# Shaping a nanobody against a Xanthomonas tail assembly chaperone

The target is a tail assembly chaperone from Xanthomonas, or possibly one domain of it.

Target sequence: MSIKRGQAPKKIAAPLKFAGVAEKFQLDVVFINRKPSEVDALIAEGKSVSEVILFLLDSWDTDYPLSVEGINELEDDHMGVCQGIIQGYYRARRVDLEKN

Starting nanobody: QVQLQESGGGLVQAGGSLRLSCAASGSITNFNGMGWYRQAPGKEREFVAGISDGGSTDYADSVKGRFTISRDNAKNTVYLQMNSLKPEDTAVYYCAVILPINLSGDLSNEDNYNYWGQGTQVTVSS

Structure prediction before any mutation:
């Protein structure tokens, strides 16, 4: 199947799994497929991790509010979740050349 | 819009040296980490070396004492000096960077690297 303009997914559903000594959980998110230049610009402006995450997320399956404050609260309660969301975005978005 | 351009790969005889360079272009200049990974045919990609924004370094055991990572923050460039090369070092070498919003300090964790280069071939003949 050849690739054509307009076929890029606009949103990417991703199950994000977290594990620590005391807990395991899954956060189901829907990422917005942002242009790399838009994300890089926010980072270059010095936006916080939570501000960048809010730009990347369409929705998530938790009762924490989808806002800078809610993302910060989630991180306060589950240290490392923001890093996982960031890693999940780049992993979900990236294409790689398949090996034969 | 971060783009990584590797250079310096090639064919070299065992015992020789190569220096790889990787220049990062785009608006981001303060990466929390930069590193090198490699992948030989039929093998999984593996960590080679990493360097933090503060200059702390980490190396795979197989390259310690032979390889040296450094960075030039003014040029947004990371280097890998590879000495005493062995045929086992033959691989495609990939540059990678850790974005400033990624606060982990673990340079050897592949999942911390957000952008990757296309790779440069290093071939070490016996």
């Amino acid at each position: 199947m050849s690739i054509k303009r307009g076929q890029a997914p606009k949103k990417i559903a991703a199950p994000l799994k977290f594990a620590g000594v005391a807990e395991k959980f899954q956060l189901d998110v829907v990422f917005i497929n942002r242009k790399p230049s838009e994300v890089d610009a926010l980072i270059a402006e010095g936006k916080s991790v939570s501000e960048v995450i809010l730009f990347l997320l369409d929705s998530w399956d938790t009762d924490y509010p989808l806002s800078v404050e809610g993302i910060n609260e989630l991180e306060d309660d589950h240290m490392g979740v923001c890093q996982g969301i960031i890693q999940g975005y780049y992993r979900a978005r990236r294409v790689d050349l398949e090996k034969n | 819009q971060v783009q990584l351009q590797e250079s310096g790969g090639g064919l070299v005889q065992a015992g020789g040296s190569l220096r790889l360079s990787c220049a990062a272009s785009g608006s981001i200049t303060n990466f929390n980490g930069m590193g090198w990974y490699r992948q030989a045919p039929g093998k999984e990609r593996e960590f080679v070396a990493g360097i933090s924004d503060g200059g702390s370094t980490d190396y795979a055991d197989s390259v310690k004492g032979r390889f040296t990572i450094s960075r030039d923050n003014a040029k947004n460039t990371v280097y890998l000096q590879m000495n005493s090369l062995k045929p086992e070092d033959t691989a495609v070498y990939y540059c990678a960077v850790i974005l400033p919003i990624n606060l982990s300090g673990d340079l050897s964790n592949e999942d911390n690297y957000n952008y990757w280069g296309q790779g440069t071939q290093v071939t070490v003949s016996s």

All structures and outcomes here are model predictions, untested by experiment. Numbering is sequential along each chain and follows no antibody scheme.

The nanobody sits on a mostly helical surface, chiefly through its CDR3 loop. Its I101 rests in a hydrophobic patch of target I43, V49, V52 and I86, while its L99, N114 and Y115 gather around target Y90. From CDR1, I28 leans on target D40 and I43. Every swap is made in the nanobody, on the parent sequence, meaning the best design so far.

## 1. S27F, N102H, D111Q

In CDR1, S27 grazes target D40, A41 and A44. In CDR3, N102 touches target Q83, while D111 makes a backbone hydrogen bond to Q87 and a salt bridge with R91.

Predicted affinity is far lower, and no reliable pose emerges. Losing the salt bridge may contribute.

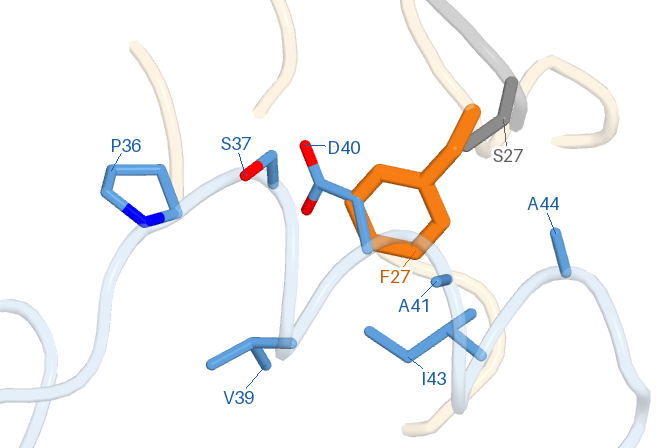
S27F overlaid on the parent's pose near target D40, A41 and A44, with the old side chain gray, the new one orange and target residues blue. Dashes in these pictures mark polar contacts in a single prediction; the description keeps to bonds found in a majority of the models.

## 2. T29S, D53K, I101F

T29 in CDR1 and D53 in CDR2 have no lasting target contact, whereas I101 occupies the hydrophobic patch.

This variant is predicted to bind worse and cannot be placed confidently. Phenylalanine may be too bulky for the patch.

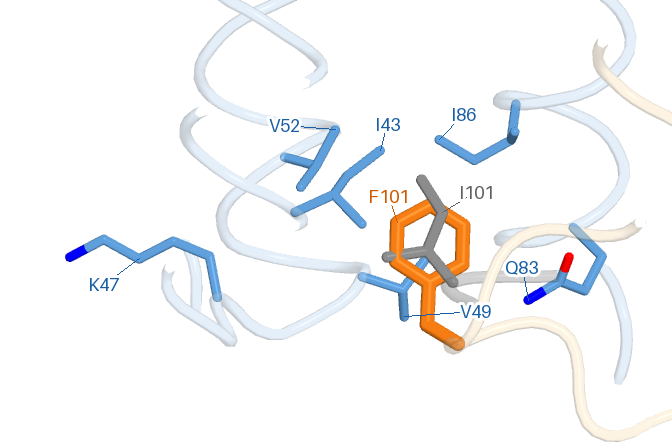
I101F beside target I43, V49, V52 and I86.

## 3. I101F, Y115V

The same swap at the patch now accompanies one at Y115, which lies against target D40 and Y90 and hydrogen-bonds to D40.

The modelled interaction gets much weaker, with no dependable pose. Two neighbouring anchors are plausibly disturbed at once.

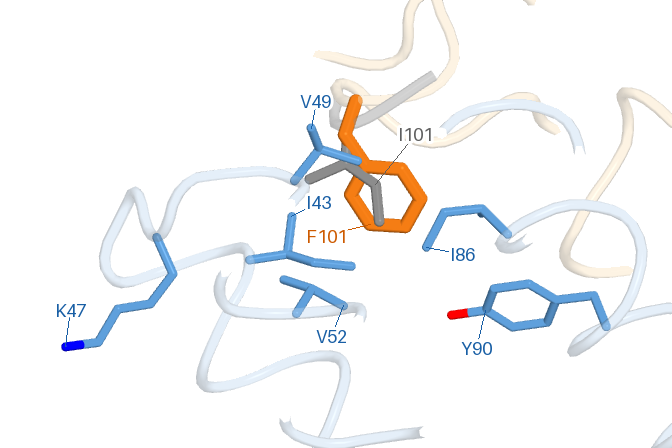
I101F with target I43, V49, I86 and Y90.

## 4. N102Q, N114M, Y115H

All three positions lie in CDR3: N102 meets target Q83, N114 meets Y90, and Y115 spans D40 and Y90.

The swaps are predicted to boost binding, and this variant becomes the parent sequence. Q102 now also reaches target I86, and M114 covers Q87 and Y90, although H115 only brushes D40 and Y90. Target Q83 trades its hydrogen bond with nanobody N112 for one with the I101 backbone. Longer side chains at 102 and 114 may improve packing, but no swap can be credited alone.

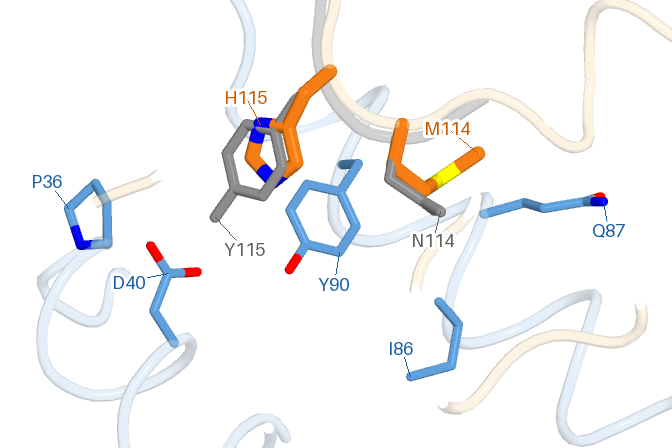
Y115H and N114M near target D40, Q87 and Y90.

## 5. P100T, L103F, H115R

Within CDR3, P100 rests on target I43, the L103 backbone hydrogen-bonds to Q83, and H115 skims D40 and Y90.

By the model, this variant is less likely to bind. F103 keeps the backbone bond, and R115 gains a salt bridge with target D40 and a hydrogen bond to the P36 backbone, but T100 nearly loses I43. Giving up proline's packing and rigidity may outweigh the gains, or arginine may itself fit poorly.

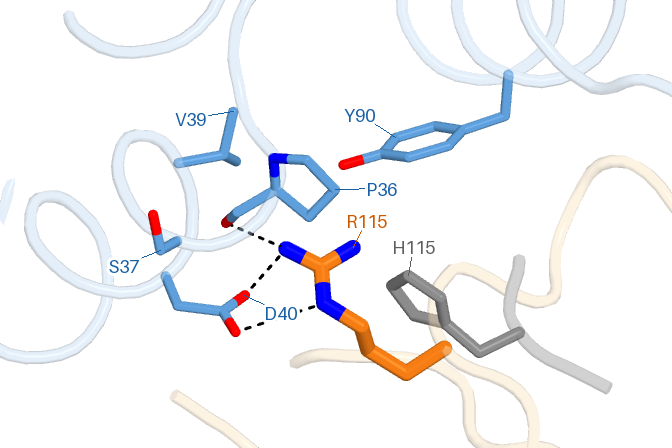
H115R with target P36, D40 and Y90.

## 6. S27L, D53K

S27 scarcely reaches target D40, A41 and A44, and D53 has no stable partner on the target.

Predicted affinity is higher, so both swaps enter the parent sequence. L27 settles against target D40 and A41, though L99 slips off target I43. K53 still makes no steady contact, so leucine's added packing is the likelier cause.

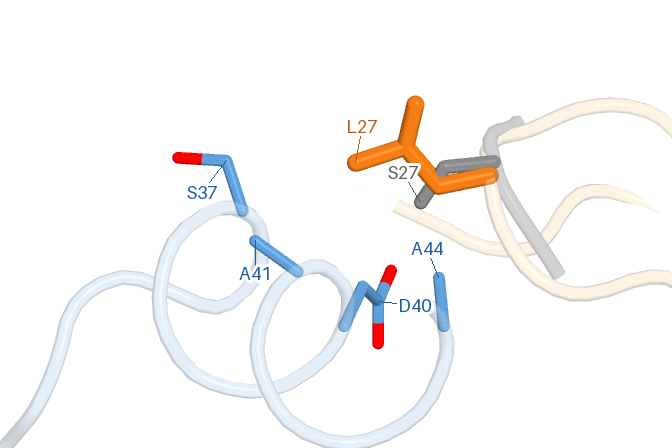
S27L facing target D40, A41 and A44.

## 7. I28L, L99I, I101F

I28 contacts target D40 and I43, and L99 contacts Y90. I101 fills the patch while its backbone bonds to target Q83.

The combination is predicted to diminish binding greatly. F101 stays on the patch without that bond, L28 loses D40, I99 makes only glancing contacts, and D111 loses its bond to target Q87. All the swaps remain hydrophobic, which suggests that shape matters here.

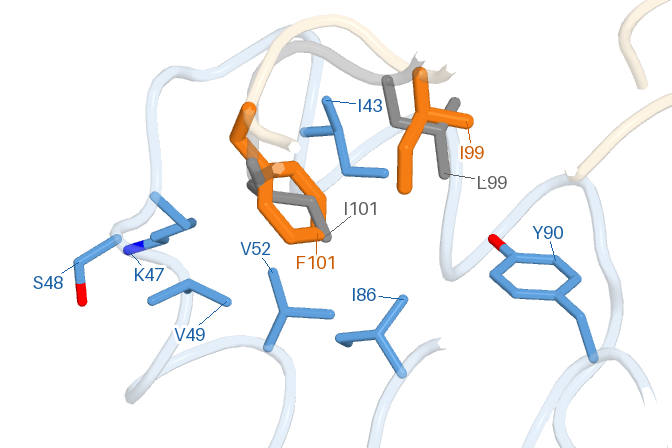
I101F and L99I among target I43, V49, I86 and Y90.

## 8. Q102D, D111S, M114A

Q102 lies on target Q83 and I86, D111 engages Q87 and R91, and M114 covers Q87 and Y90.

The variant is predicted to bind far worse. D102 loses I86, S111 keeps the backbone bond but not the salt bridge, and A114 hardly reaches Y90. Shorter side chains probably sacrifice both packing and charge pairing.

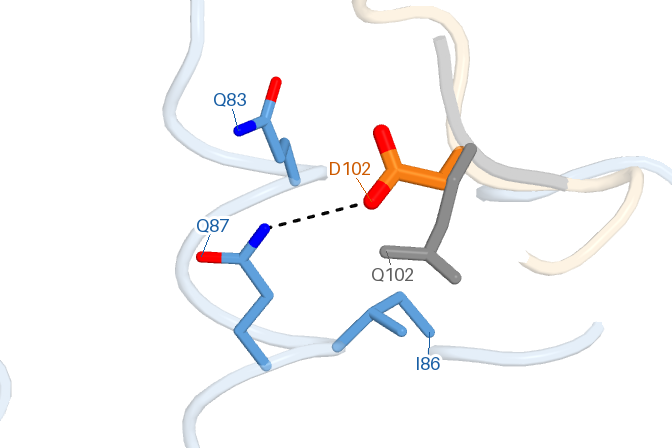
Q102D beside target Q83, I86 and Q87.

## 9. I101Y, N112P, M114A

I101 sits in the patch, N112 hydrogen-bonds to target Q87, and M114 rests on Q87 and Y90.

Binding is much less likely, by the model, and the pose is uncertain. Tyrosine may crowd the patch, proline may distort CDR3, and alanine offers little surface.

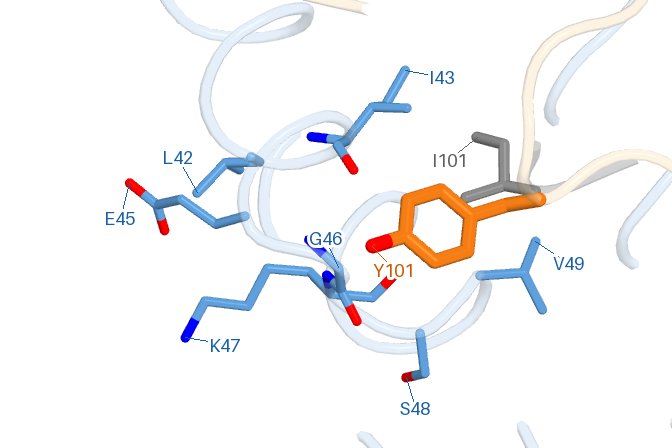
I101Y overlaid on the parent's pose near target I43, K47 and V49.

## 10. L103Y

L103 lies against target Q83 and hydrogen-bonds to it through the backbone.

The modelled interaction gets stronger, and Y103 joins the parent sequence. Tyrosine keeps the same contacts, so they do not explain the gain.

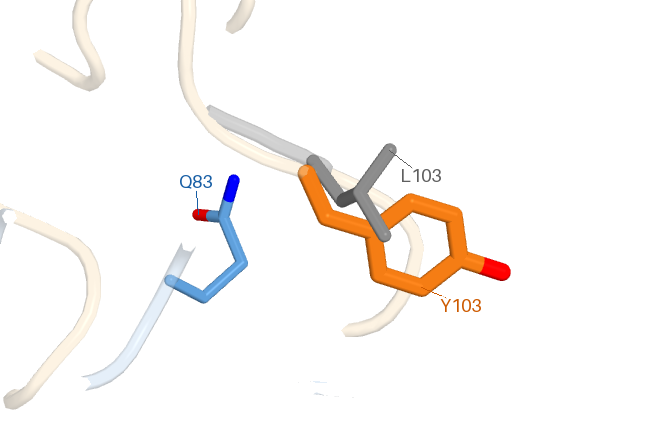
L103Y next to target Q83.

## 11. Q102V

In this parent, Q102 leans on target I86.

Predicted affinity is lower. V102 only grazes Q83 and I86, while L27 loses target D40 and D111 its bond to Q87. Valine is more hydrophobic but shorter, so reach seems to count for more at this position.

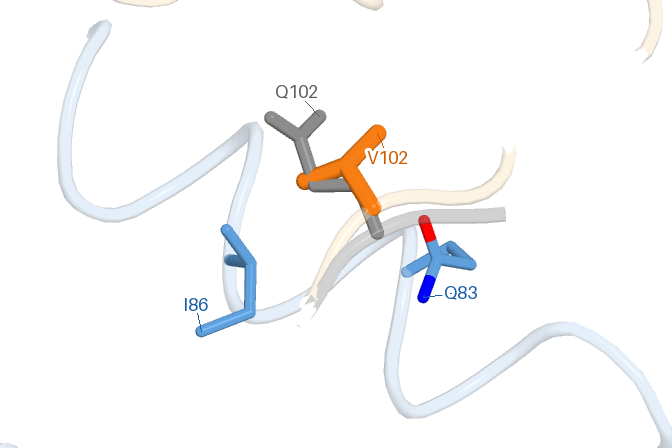
Q102V with target Q83 and I86.

## 12. L99S, I101L

L99 touches target Y90, and I101 covers the patch, including I86.

The pair is predicted to diminish binding. S99 still meets Y90, but L101 loses I86. Nanobody D111 and M114 give up contacts with target Q87, while framework R45 gains a salt bridge with target D96 but nears the like-charged R94. The whole nanobody may have shifted.

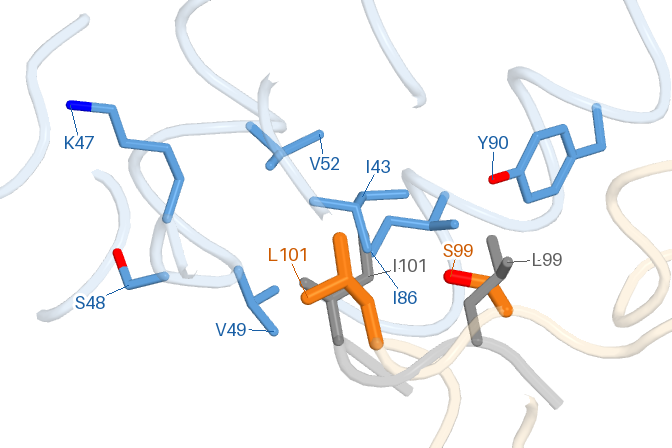
I101L and L99S near target I43, V52, I86 and Y90.

## 13. P100R, I101T, Y103F

P100 sits on target I43, I101 in the patch, and Y103 against Q83.

The modelled interaction becomes far weaker, leaving no trustworthy pose. Charged and polar side chains at 100 and 101 probably suit this nonpolar surface poorly.

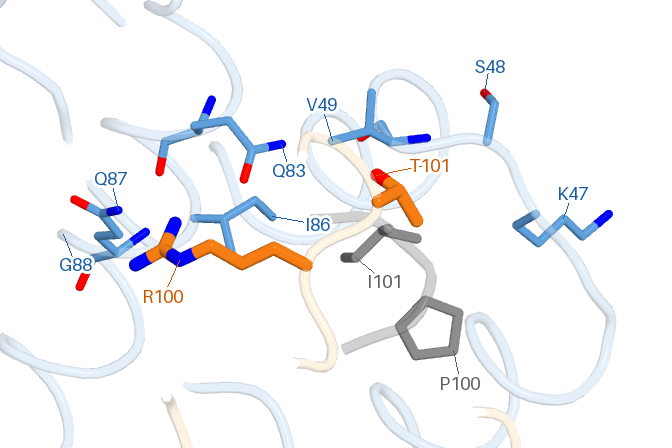
I101T and P100R overlaid on the parent's pose near target V49, Q83 and I86.

## 14. L27E, I101Y, Y103L

L27 contacts target D40 and A41, I101 fills the patch, and both I101 and Y103 bond to target Q83 through their backbones.

Predicted affinity is much lower. Y101 hydrogen-bonds to the backbone of target K47 but leaves I86, and both backbone bonds to Q83 disappear. E27 makes only faint contact, perhaps repelled by D40.

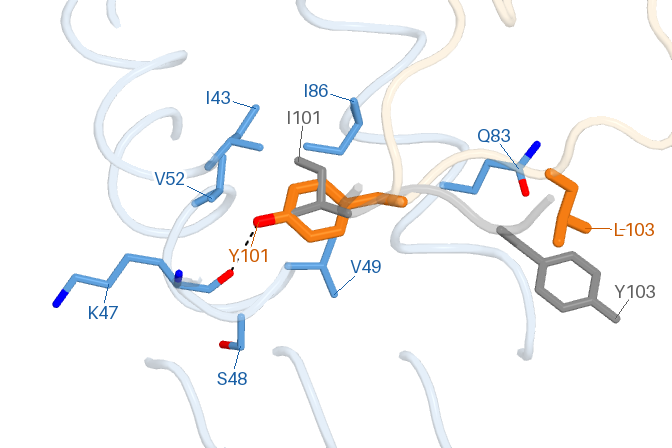
I101Y and Y103L with target K47, V49, Q83 and I86.

## 15. H115A

In the current parent, H115 rests against target Y90.

This swap alone is predicted to diminish binding sharply. A115 has no steady target contact, suggesting that the packing between the two rings matters.

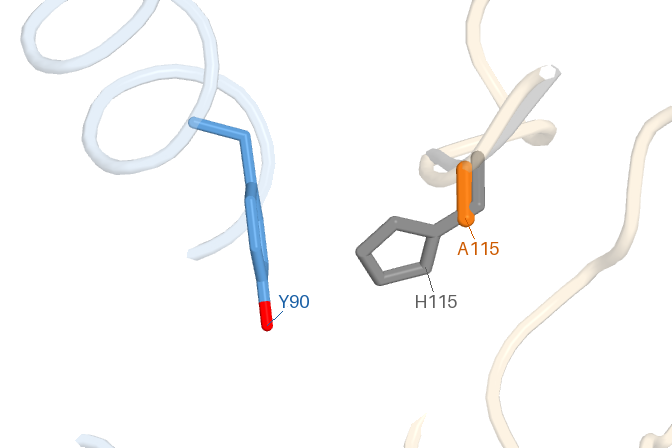
H115A beside target Y90.

## 16. L27K, Y103L

L27 lies on target D40 and A41, and Y103 on Q83.

The variant is predicted to bind worse. K27 forms no salt bridge with D40 and merely brushes A41 and A44. L103 keeps its contacts but undoes an earlier gain, so both swaps may contribute.

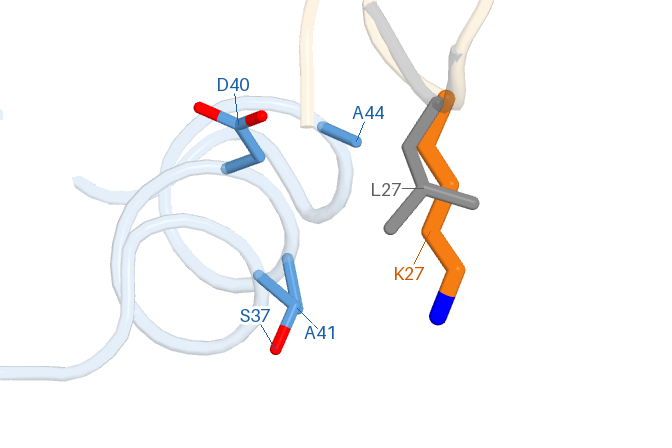
L27K near target D40, A41 and A44.

## 17. H115R

The histidine that touches target Y90 becomes a longer, positively charged residue.

By the model, this variant is far less likely to bind. R115 leaves Y90 for a salt bridge with target D40, and L27 loses its own D40 contact. The charge pair apparently cannot replace the lost packing.

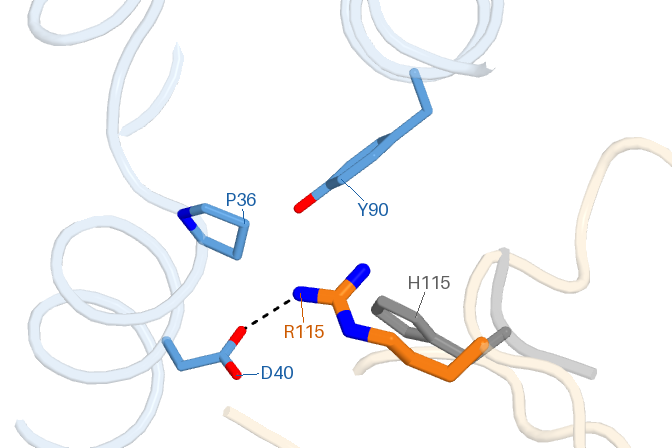
H115R among target P36, D40 and Y90.

## What this target wants

The best design is variant 10, carrying S27L, D53K, N102Q, L103Y, N114M and Y115H. It is predicted to bind far better than the start, with moderate confidence in the modelled interface.

Final sequence: QVQLQESGGGLVQAGGSLRLSCAASGLITNFNGMGWYRQAPGKEREFVAGISKGGSTDYADSVKGRFTISRDNAKNTVYLQMNSLKPEDTAVYYCAVILPIQYSGDLSNEDNYMHWGQGTQVTVSS

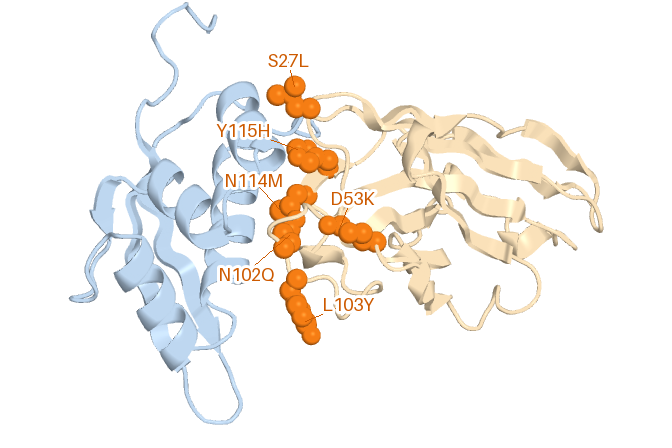
The final complex, with the target pale blue, the nanobody pale orange and side chains changed from the start as orange spheres.

The predictions favor close packing, centred on nanobody I101 against target I43, V49, V52 and I86. Every variant replacing this isoleucine fares worse, although none changes it alone. Around target Y90, they favor leucine at 99, methionine at 114 and a ring such as histidine at 115. Along the target's Q83 to R91 helix, they favor glutamine's reach at 102, tyrosine at 103, and keeping the polar contacts of D111 and N112. The nanobody's nonpolar L27, I28 and P100 cover target D40, A41 and I43.

The predictions argue against aromatic or polar residues at 101, short side chains at 102, 114 and 115, and trading packing for charge at 27 or 115, even with the target's acidic D40 nearby.